# Reshaping a minibinder for a Streptomyces ATP-grasp protein

The starting design was a 63-residue minibinder that laid one helix and two strands against an ATP-grasp domain-containing protein from Streptomyces.

Target sequence: MIYQEIIPGGRHLRMNVLGERTVTVLLESEDLDWRPNLDIPAREVLIPNEIEESVLATLKSLGLNMGAVDMKITDDGKYVFLEVNPQGQFLFLEGMCGVPITDRVADYFMSEITGNLIPWEASPNVRSL

Starting binder: RNYDRLVRALYRKAGRVSDTIRIDVAIRPRKLPDGREILEITFILRSGDRRRIKEFQFDVFLR

Computed backbone of the complex, before any changes:
């Protein structure tokens, strides 16, 4: 029997991993692949700590300090890891939803070159899922 | 371009941290096996104070 279940739901996550910190954007699209359409609803979100920690541990196990992670949230609220792209672009998300990704990436680069963590400014409108 | 904004942010922040930080950006166009075109953008940061070099690479799809 060959049956592969299509993951239902229109909620997609793009998680931008920068060392031990993340910036997560929720994108809403009924398409299986949202990436061709940048006119879709997008907003920065906070995800459960255990999900974030699992993603960070995965990148660490791959020897990666940075990467773009795609996930999907099922209709019943489960988080499904889809892929990681170590060179994945994510600066376009700033234009979609106003999250300060450019500044956070720059702070991450400065943290790496100096060896000192440079804290991020808080996002005033970010909400938990 | 979004990467121009990143370059400007890096120069601004480097000046607040150390005057020994140098930032170089290399852009290399590439064609993928499936015919899509990308720009490989490499940021190379050097710190004289810390004697460190860090590289960060992004692929930007052109269409």
């Amino acid at each position: 029997m060959i049956y592969q279940e299509i993951i239902p739901g229109g909620r997609h996550l793009r998680m931008n991993v920068l060392g031990e910190r993340t910036v997560t954007v929720l994108l809403e699209s009924e398409d299986l692949d949202w990436r061709p359409n940048l006119d879709i609803p997008a907003r920065e979100v906070l995800i459960p700590n255990e999900i974030e920690e699992s993603v960070l541990a995965t990148l660490k196990s791959l020897g990666l300090n940075m990467g773009a992670v795609d996930m999907k949230i099922t209709d019943d609220g489960k988080y499904v890891f889809l892929e990681v792209n170590p060179q994945g672009q994510f600066l376009f998300l700033e234009g979609m939803c106003g999250v300060p990704i450019t500044d956070r990436v720059a702070d991450y680069f400065m943290s790496e070159i100096t060896g000192n963590l440079i804290p991020w400014e808080a996002s005033p409108n970010v909400r938990s899922l | 371009r979004n990467y121009d904004r990143l370059v400007r942010a890096l120069y601004r922040k480097a000046g607040r941290v150390s005057d020994t930080i140098r930032i170089d950006v290399a852009i290399r166009p590439r064609k993928l096996p499936d015919g899509r075109e990308i720009l490989e953008i490499t940021f190379i940061l050097r710190s004289g104070d810390r004697r460190r070099i860090k590289e960060f690479q992004f692929d930007v799809f052109l269409r």

Below, residues numbered up to 63 belong to the binder, and higher numbers to the target. The binder's helix ran along a target helix, with Leu6 and Leu10 covering a largely nonpolar patch that included Val105, Ala106 and Phe109. Beside them, Lys13 formed salt bridges to Asp103 and Asp107. From the strands, Phe43, Leu45, Phe56 and Phe58 gathered around Phe109, while Arg50, Arg52 and Lys54 met the end of the target helix, from Glu112 to Thr114.

All structures and outcomes here were computed, not measured. At each step, a script made one or more swaps in the best design so far, called the baseline.

## Step 1: Leu6Phe, Lys13Gln, Val17Thr

This trio came out far behind in the prediction. No reliable placement emerged, leaving only the old contacts to reason from. Neutral glutamine could not reproduce the salt bridges from Lys13 to Asp103 and Asp107, a plausible cost. But the other swaps added bulk in the nonpolar patch and polarity near Thr114, so the cause stayed open.

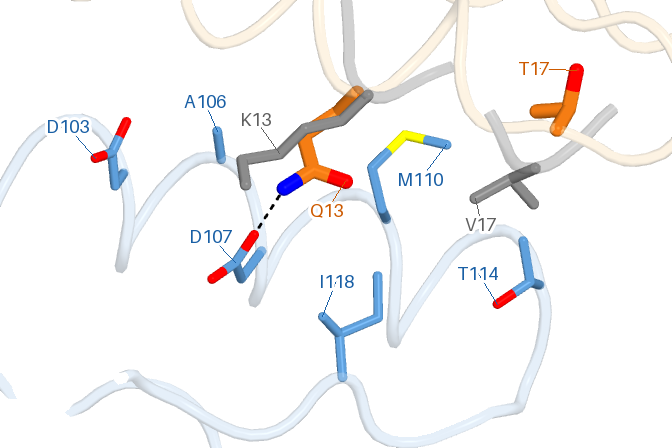
Lys13Gln and Val17Thr near the target's Asp103, Asp107, Met110 and Thr114, with old side chains in gray, new ones in orange and target residues in blue. The close-ups each come from a single predicted structure, whose polar contacts are dashed; some don't hold up in repeat predictions, and the text doesn't count them.

## Step 2: Leu10Gly, Ile21Leu, Ile53His

Predicted affinity fell sharply, and the binder's position became uncertain. Ile21 and Ile53 had only grazed the target, whereas Leu10 had rested against Ala106 and Phe109. Glycine removes that side chain and tends to loosen a helix, making it the likeliest suspect of the three.

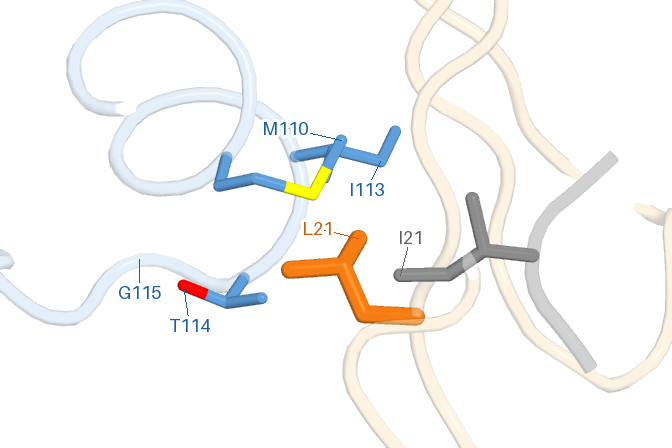
Ile21Leu near the target's Met110 and Ile113, with the variant laid onto the baseline's pose.

## Step 3: Leu6Phe, Arg46Phe, Val60Ala

The combination finished far behind in the prediction. Phe6 kept the leucine's contacts and also reached Phe109. Positions 46 and 60 remained at the fringe, brushing Ile113 and Gln89 respectively. Nothing in these contacts explained the drop.

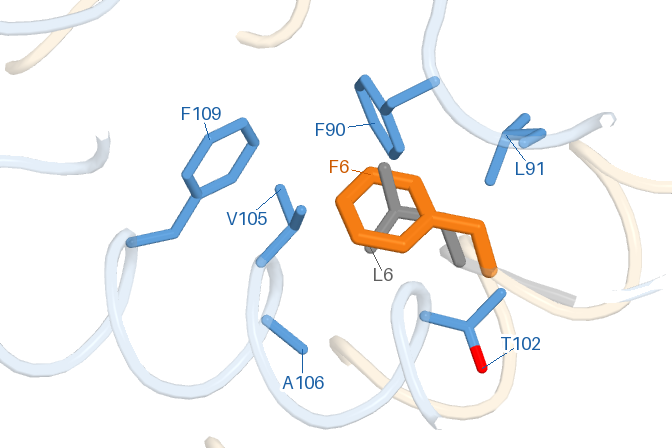
Leu6Phe among the target's Phe90, Leu91, Thr102, Val105, Ala106 and Phe109.

## Step 4: Ala9Leu, Val17Ile, Lys54Phe

With these swaps, predicted affinity rose, and all three were carried into a new baseline. Ala9 and Val17 had scarcely reached the target, but the larger Leu9 settled against Thr102, and Ile17 against Met110 and Thr114. Position 54 traded its salt bridge to Glu112 and its contact with Ile113 for a place beside the rings of Tyr108 and Phe109, while still touching Glu112.

Covering more nonpolar surface probably outweighed losing that salt bridge and another between Arg12 and Asp103. No single swap could take the credit.

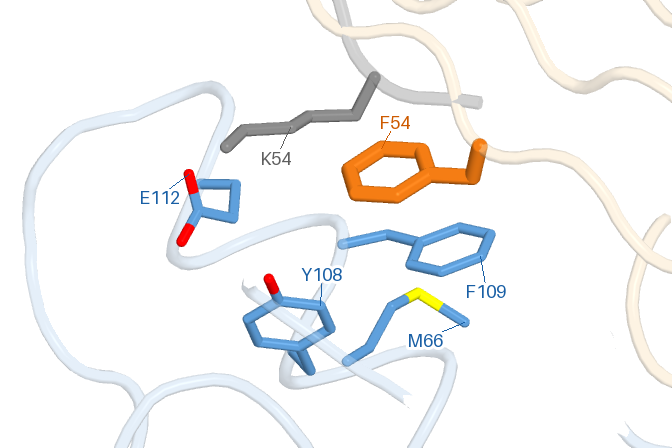
Lys54Phe beside the target's Met66, Tyr108, Phe109 and Glu112, with the old binder laid onto the new pose.

## Step 5: Lys13Thr, Phe54Leu, Phe56Ile

This variant landed far behind the new baseline in the prediction, without a dependable binding arrangement. Threonine lacks the charge and reach that Lys13 had offered the aspartates. Meanwhile, the rings of Phe54 and Phe56, both neighbors of Phe109, gave way to smaller side chains. Either kind of loss could have mattered.

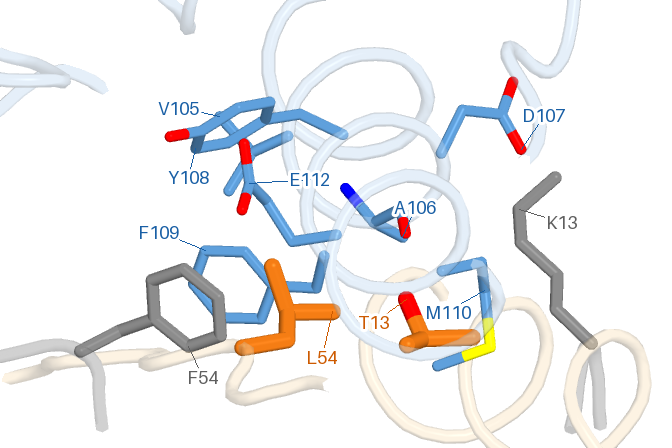
Lys13Thr and Phe54Leu near the target's Asp107, Tyr108 and Phe109, with the variant laid onto the baseline's pose.

## Step 6: Lys13Glu

Reversing this charge made predicted affinity fall. Glu13 kept the contact with Met110 but lost Ala106 and both salt bridges. Arg5 picked up Asp103, evidently without making up the difference. An acid facing Asp103 and Asp107 should be repelled, and a preference for positive charge here also fitted the losses in steps 1 and 5.

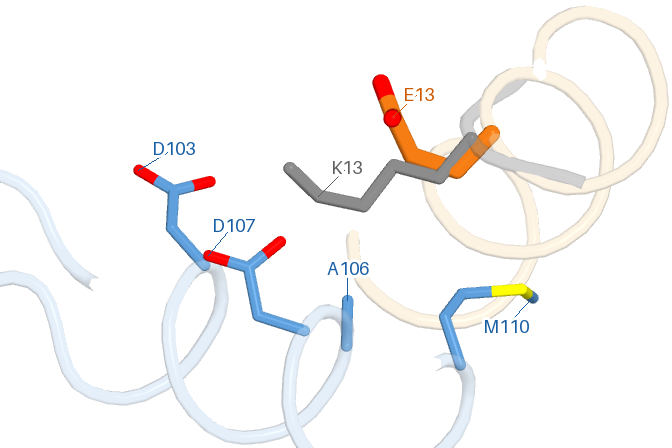
Lys13Glu near the target's Asp103, Ala106, Asp107 and Met110.

## Step 7: Tyr3His, Ile17Ala, Asp59Ser

Together, these came out behind in the prediction. Ile17 had leaned on Met110 and Thr114, but alanine only skimmed Met110. Position 59 lost its backbone hydrogen bond to Gln89, and Lys13 sat less closely against Asp107. Position 3 stayed marginal. The interface had thinned in several places, any of which might have contributed.

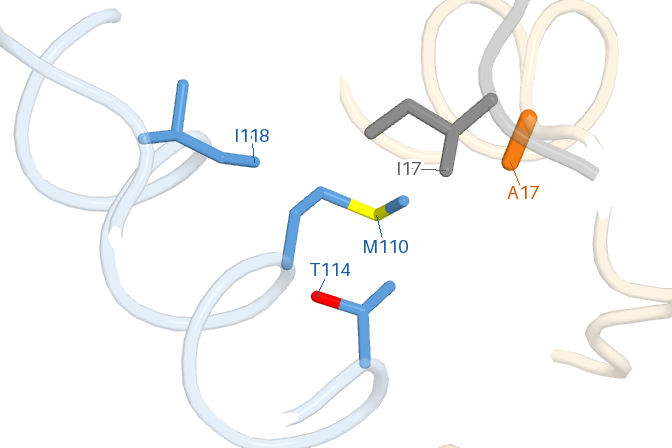
Ile17Ala near the target's Met110, Thr114 and Ile118.

## Step 8: Glu55Ala

Predicted affinity held about level, and the baseline kept Glu55. Alanine still touched Gln87 but gave up the glutamate's hydrogen bond to it. That bond apparently added little, as often happens when water can satisfy the same polar groups.

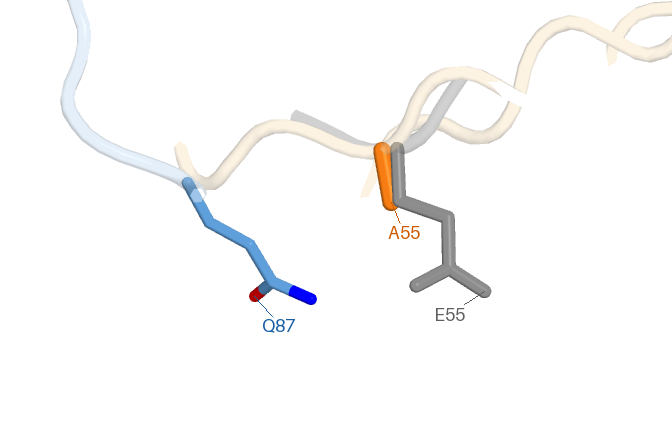
Glu55Ala beside the target's Gln87.

## Step 9: Leu9Ile, Leu45Asn, Arg50Phe

Here predicted affinity fell steeply, and the complex could not be modelled with confidence. Leu45 had covered Phe109 and Ile113, a greasy site poorly suited to asparagine's polar amide. That was a likely cost, though isoleucine also suits a helix less well than leucine, and Arg50 had been hydrogen bonded to the backbone of Thr114.

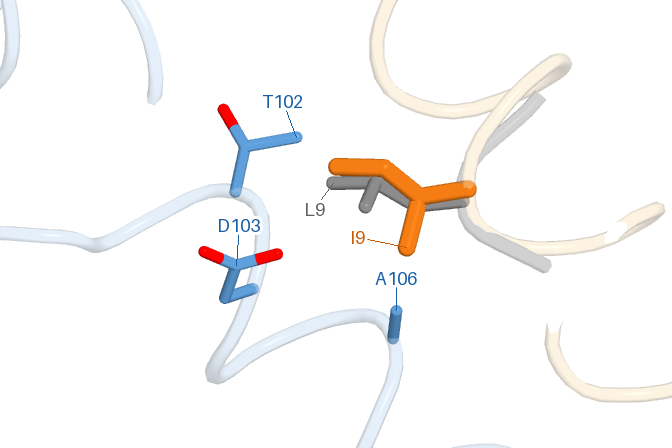
Leu9Ile near the target's Thr102, Asp103 and Ala106.

## Step 10: Glu55Thr

Threonine came out roughly even in the prediction and was not kept. Like alanine, it stayed against Gln87 without the hydrogen bond. The matching results suggested that position 55 tolerated quite different side chains.

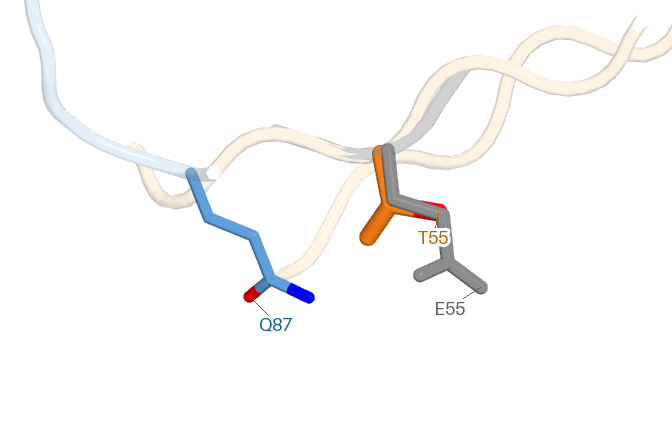
Glu55Thr beside the target's Gln87.

## Step 11: Arg63Lys

This swap at the binder's last residue came out behind in the prediction. Neither side chain made a lasting contact with the target. Elsewhere, Arg52 lost its salt bridge to Glu112, while Phe61 gained a backbone hydrogen bond to Gln89. The contacts offered no clear link between the swap and the result.

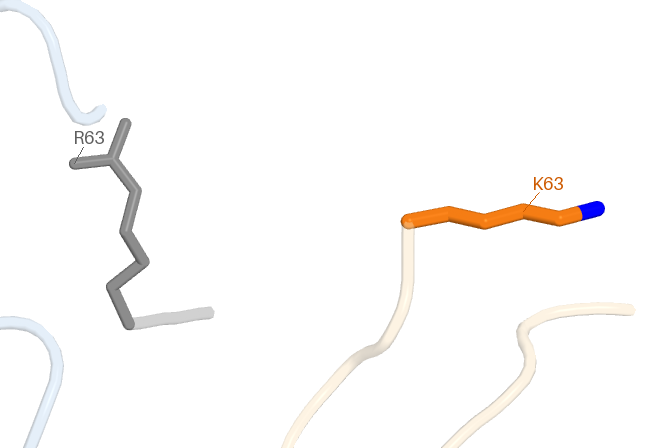
Arg63Lys, with the old binder laid onto the new pose and no target residue close enough to draw.

## Step 12: Leu6Ser, Arg51Lys, Phe58Leu

A large fall in predicted affinity followed, with no trustworthy pose. Small, polar serine would leave bare much of the surface that Leu6 had covered on Thr102, Val105 and Ala106. Phe58, which had lain against Leu91, also lost its ring. Both seemed likelier causes than the conservative swap at peripheral position 51.

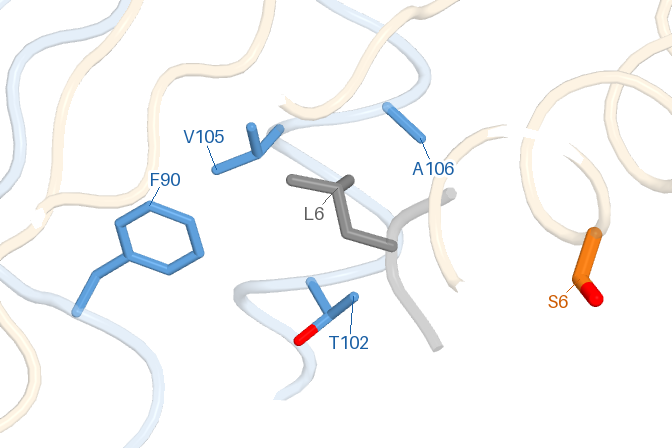
Leu6Ser near the target's Phe90, Thr102, Val105 and Ala106, with the variant laid onto the baseline's pose.

## Step 13: Leu6Phe

On its own, this swap came out ahead in the prediction and joined the baseline. Phe6 retained Thr102, Val105 and Ala106 and extended to Phe90, Leu91 and Phe109. Phe58 also gained contact with Gln89 and Phe90, although Arg5 let go of Glu94 and Thr102.

The ring seemed to fill a nonpolar hollow that leucine had only partly occupied. The same swap had appeared in steps 1 and 3, so those losses probably reflected its companions or the earlier baseline.

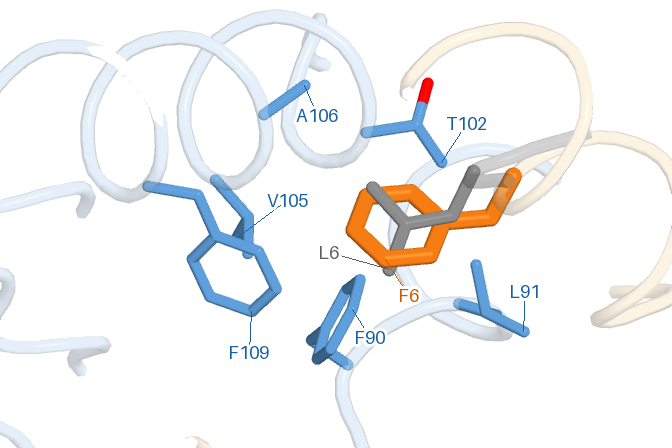
Leu6Phe among the target's Phe90, Leu91, Thr102, Val105, Ala106 and Phe109.

## Step 14: Leu9Pro, Leu45Lys, Arg52Lys

The prediction put this set far behind and left its placement unresolved. Proline threatened to disrupt the helix where Leu9 had met Thr102 and Ala106. Lysine at 45 brought a charge to the nonpolar site by Phe109 and Ile113, echoing step 9. Arg52Lys kept its charge but may have altered the bonds to Glu112. These effects could not be separated.

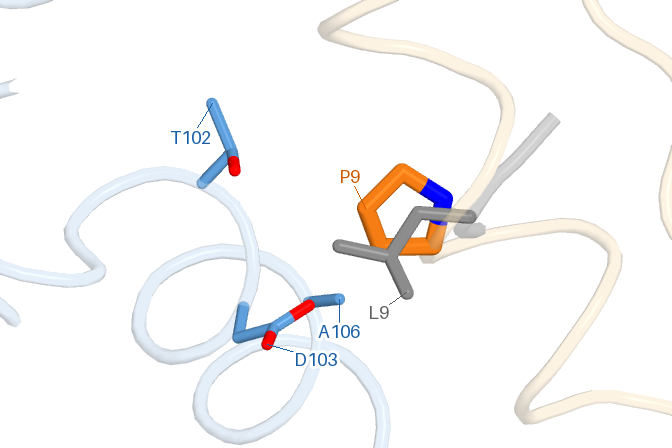
Leu9Pro near the target's Thr102, Asp103 and Ala106.

## Step 15: Arg1Met, Leu10Phe, Arg52Leu

Predicted affinity again fell a long way. Phe10 added Val105 to the leucine's contacts, but Phe6 lost Phe109, Lys13 lost Met110 and Phe54 lost Tyr108, which suggested crowding. Leu52 stayed against Glu112 and Ile113 but lacked the arginine's salt bridge and its hydrogen bond to the Glu112 backbone, another possible cost. Position 1 had no stable contact either way.

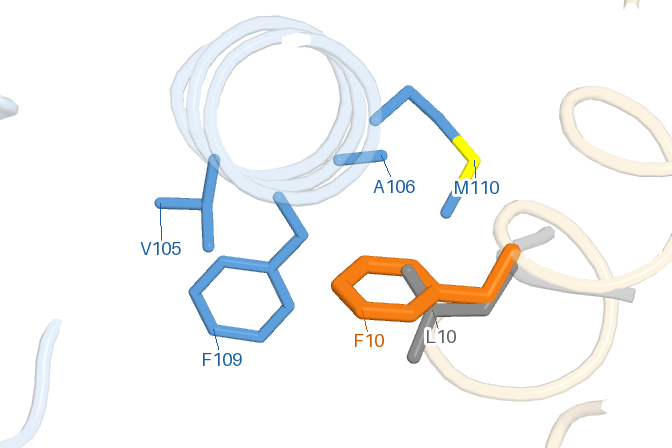
Leu10Phe near the target's Val105, Ala106, Phe109 and Met110.

## Step 16: Leu10His

This lone swap left the design far behind in the prediction, with no convincing way to sit on the target. Histidine put a rigid, polar ring where leucine had fitted against Ala106 and Phe109. Alongside the variants carrying glycine and phenylalanine, it suggested a site that needed both nonpolar character and the right size.

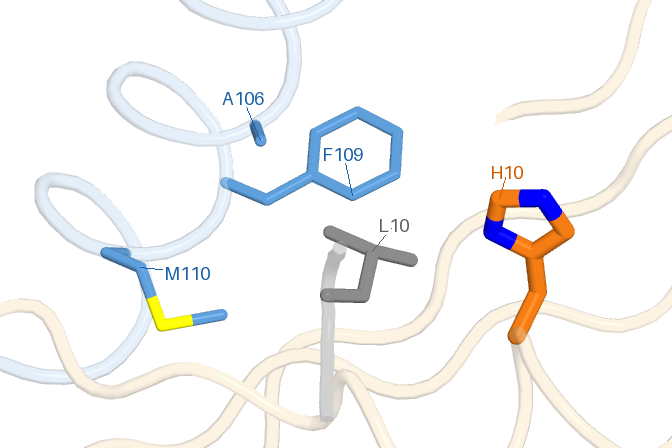
Leu10His near the target's Ala106, Phe109 and Met110, with the variant laid onto the baseline's pose.

## Step 17: Arg52His, Gln57Tyr, Phe58His

These swaps brought a large fall in predicted affinity. His52 kept the hydrogen bond to the Glu112 backbone but lost the salt bridge. Tyr57 preserved the backbone pairing with Gln87 but dropped the glutamine's additional hydrogen bond. His58 withdrew from Phe90 and Leu91 and only brushed Gln89. Polar and nonpolar losses may both have counted.

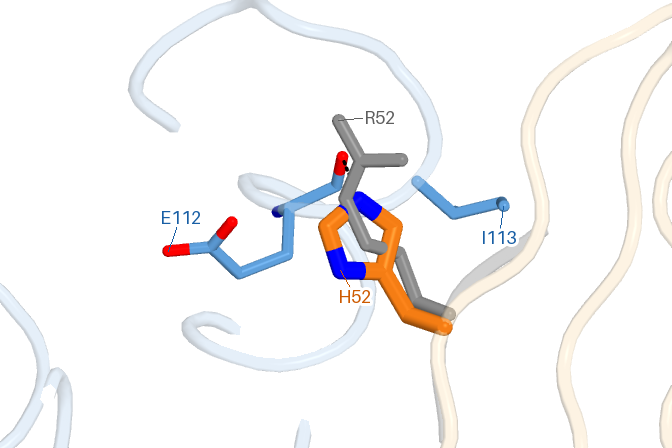
Arg52His beside the target's Glu112 and Ile113.

## What this target wants from a binder

The best design was the baseline from step 13, carrying Leu6Phe, Ala9Leu, Val17Ile and Lys54Phe. It came out far ahead of the start in the prediction, with a confidently modelled interface.

Final binder: RNYDRFVRLLYRKAGRISDTIRIDVAIRPRKLPDGREILEITFILRSGDRRRIFEFQFDVFLR

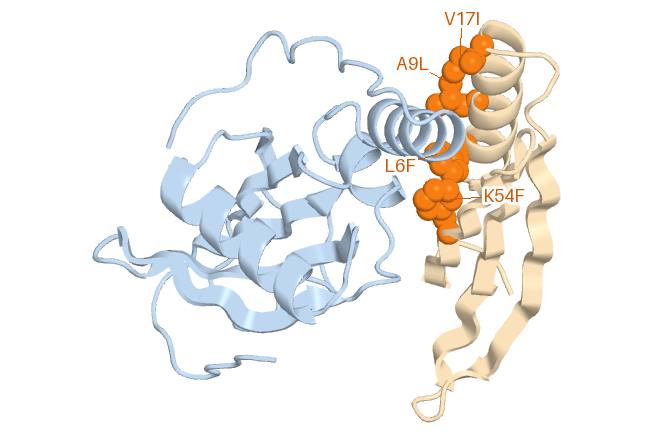
The whole final complex, with the target in pale blue, the binder in pale orange and the side chains that differ from the start as orange spheres.

Above all, the predictions favored close nonpolar coverage around the target's Phe109. On the binder's helix, that meant phenylalanine at position 6, reaching toward Phe90 and Leu91, and leucine at 10, over Ala106. On the strands, Phe43, Leu45, Phe54 and Phe56 completed the cluster, with Phe58 nearby against Phe90 and Leu91. Leu9 and Ile17 extended the coverage to Thr102 and Met110, though their benefit was seen only together with Phe54.

Around that core, the predictions favored a positive side chain at 13, facing Asp103 and Asp107. Arginine at 52 suited Glu112, although it was never swapped alone. The backbone at 57 and 59 bonded to the target's Gln87 and Gln89, while position 55 accepted alanine or threonine with little change.

The clearest things to avoid were an acid at 13 and histidine at 10. Evidence from combined swaps also argued against glycine or proline in the helix, a bulkier ring at 10, polar side chains at 6, 45 or 58, and smaller ones at 17, 54 or 56.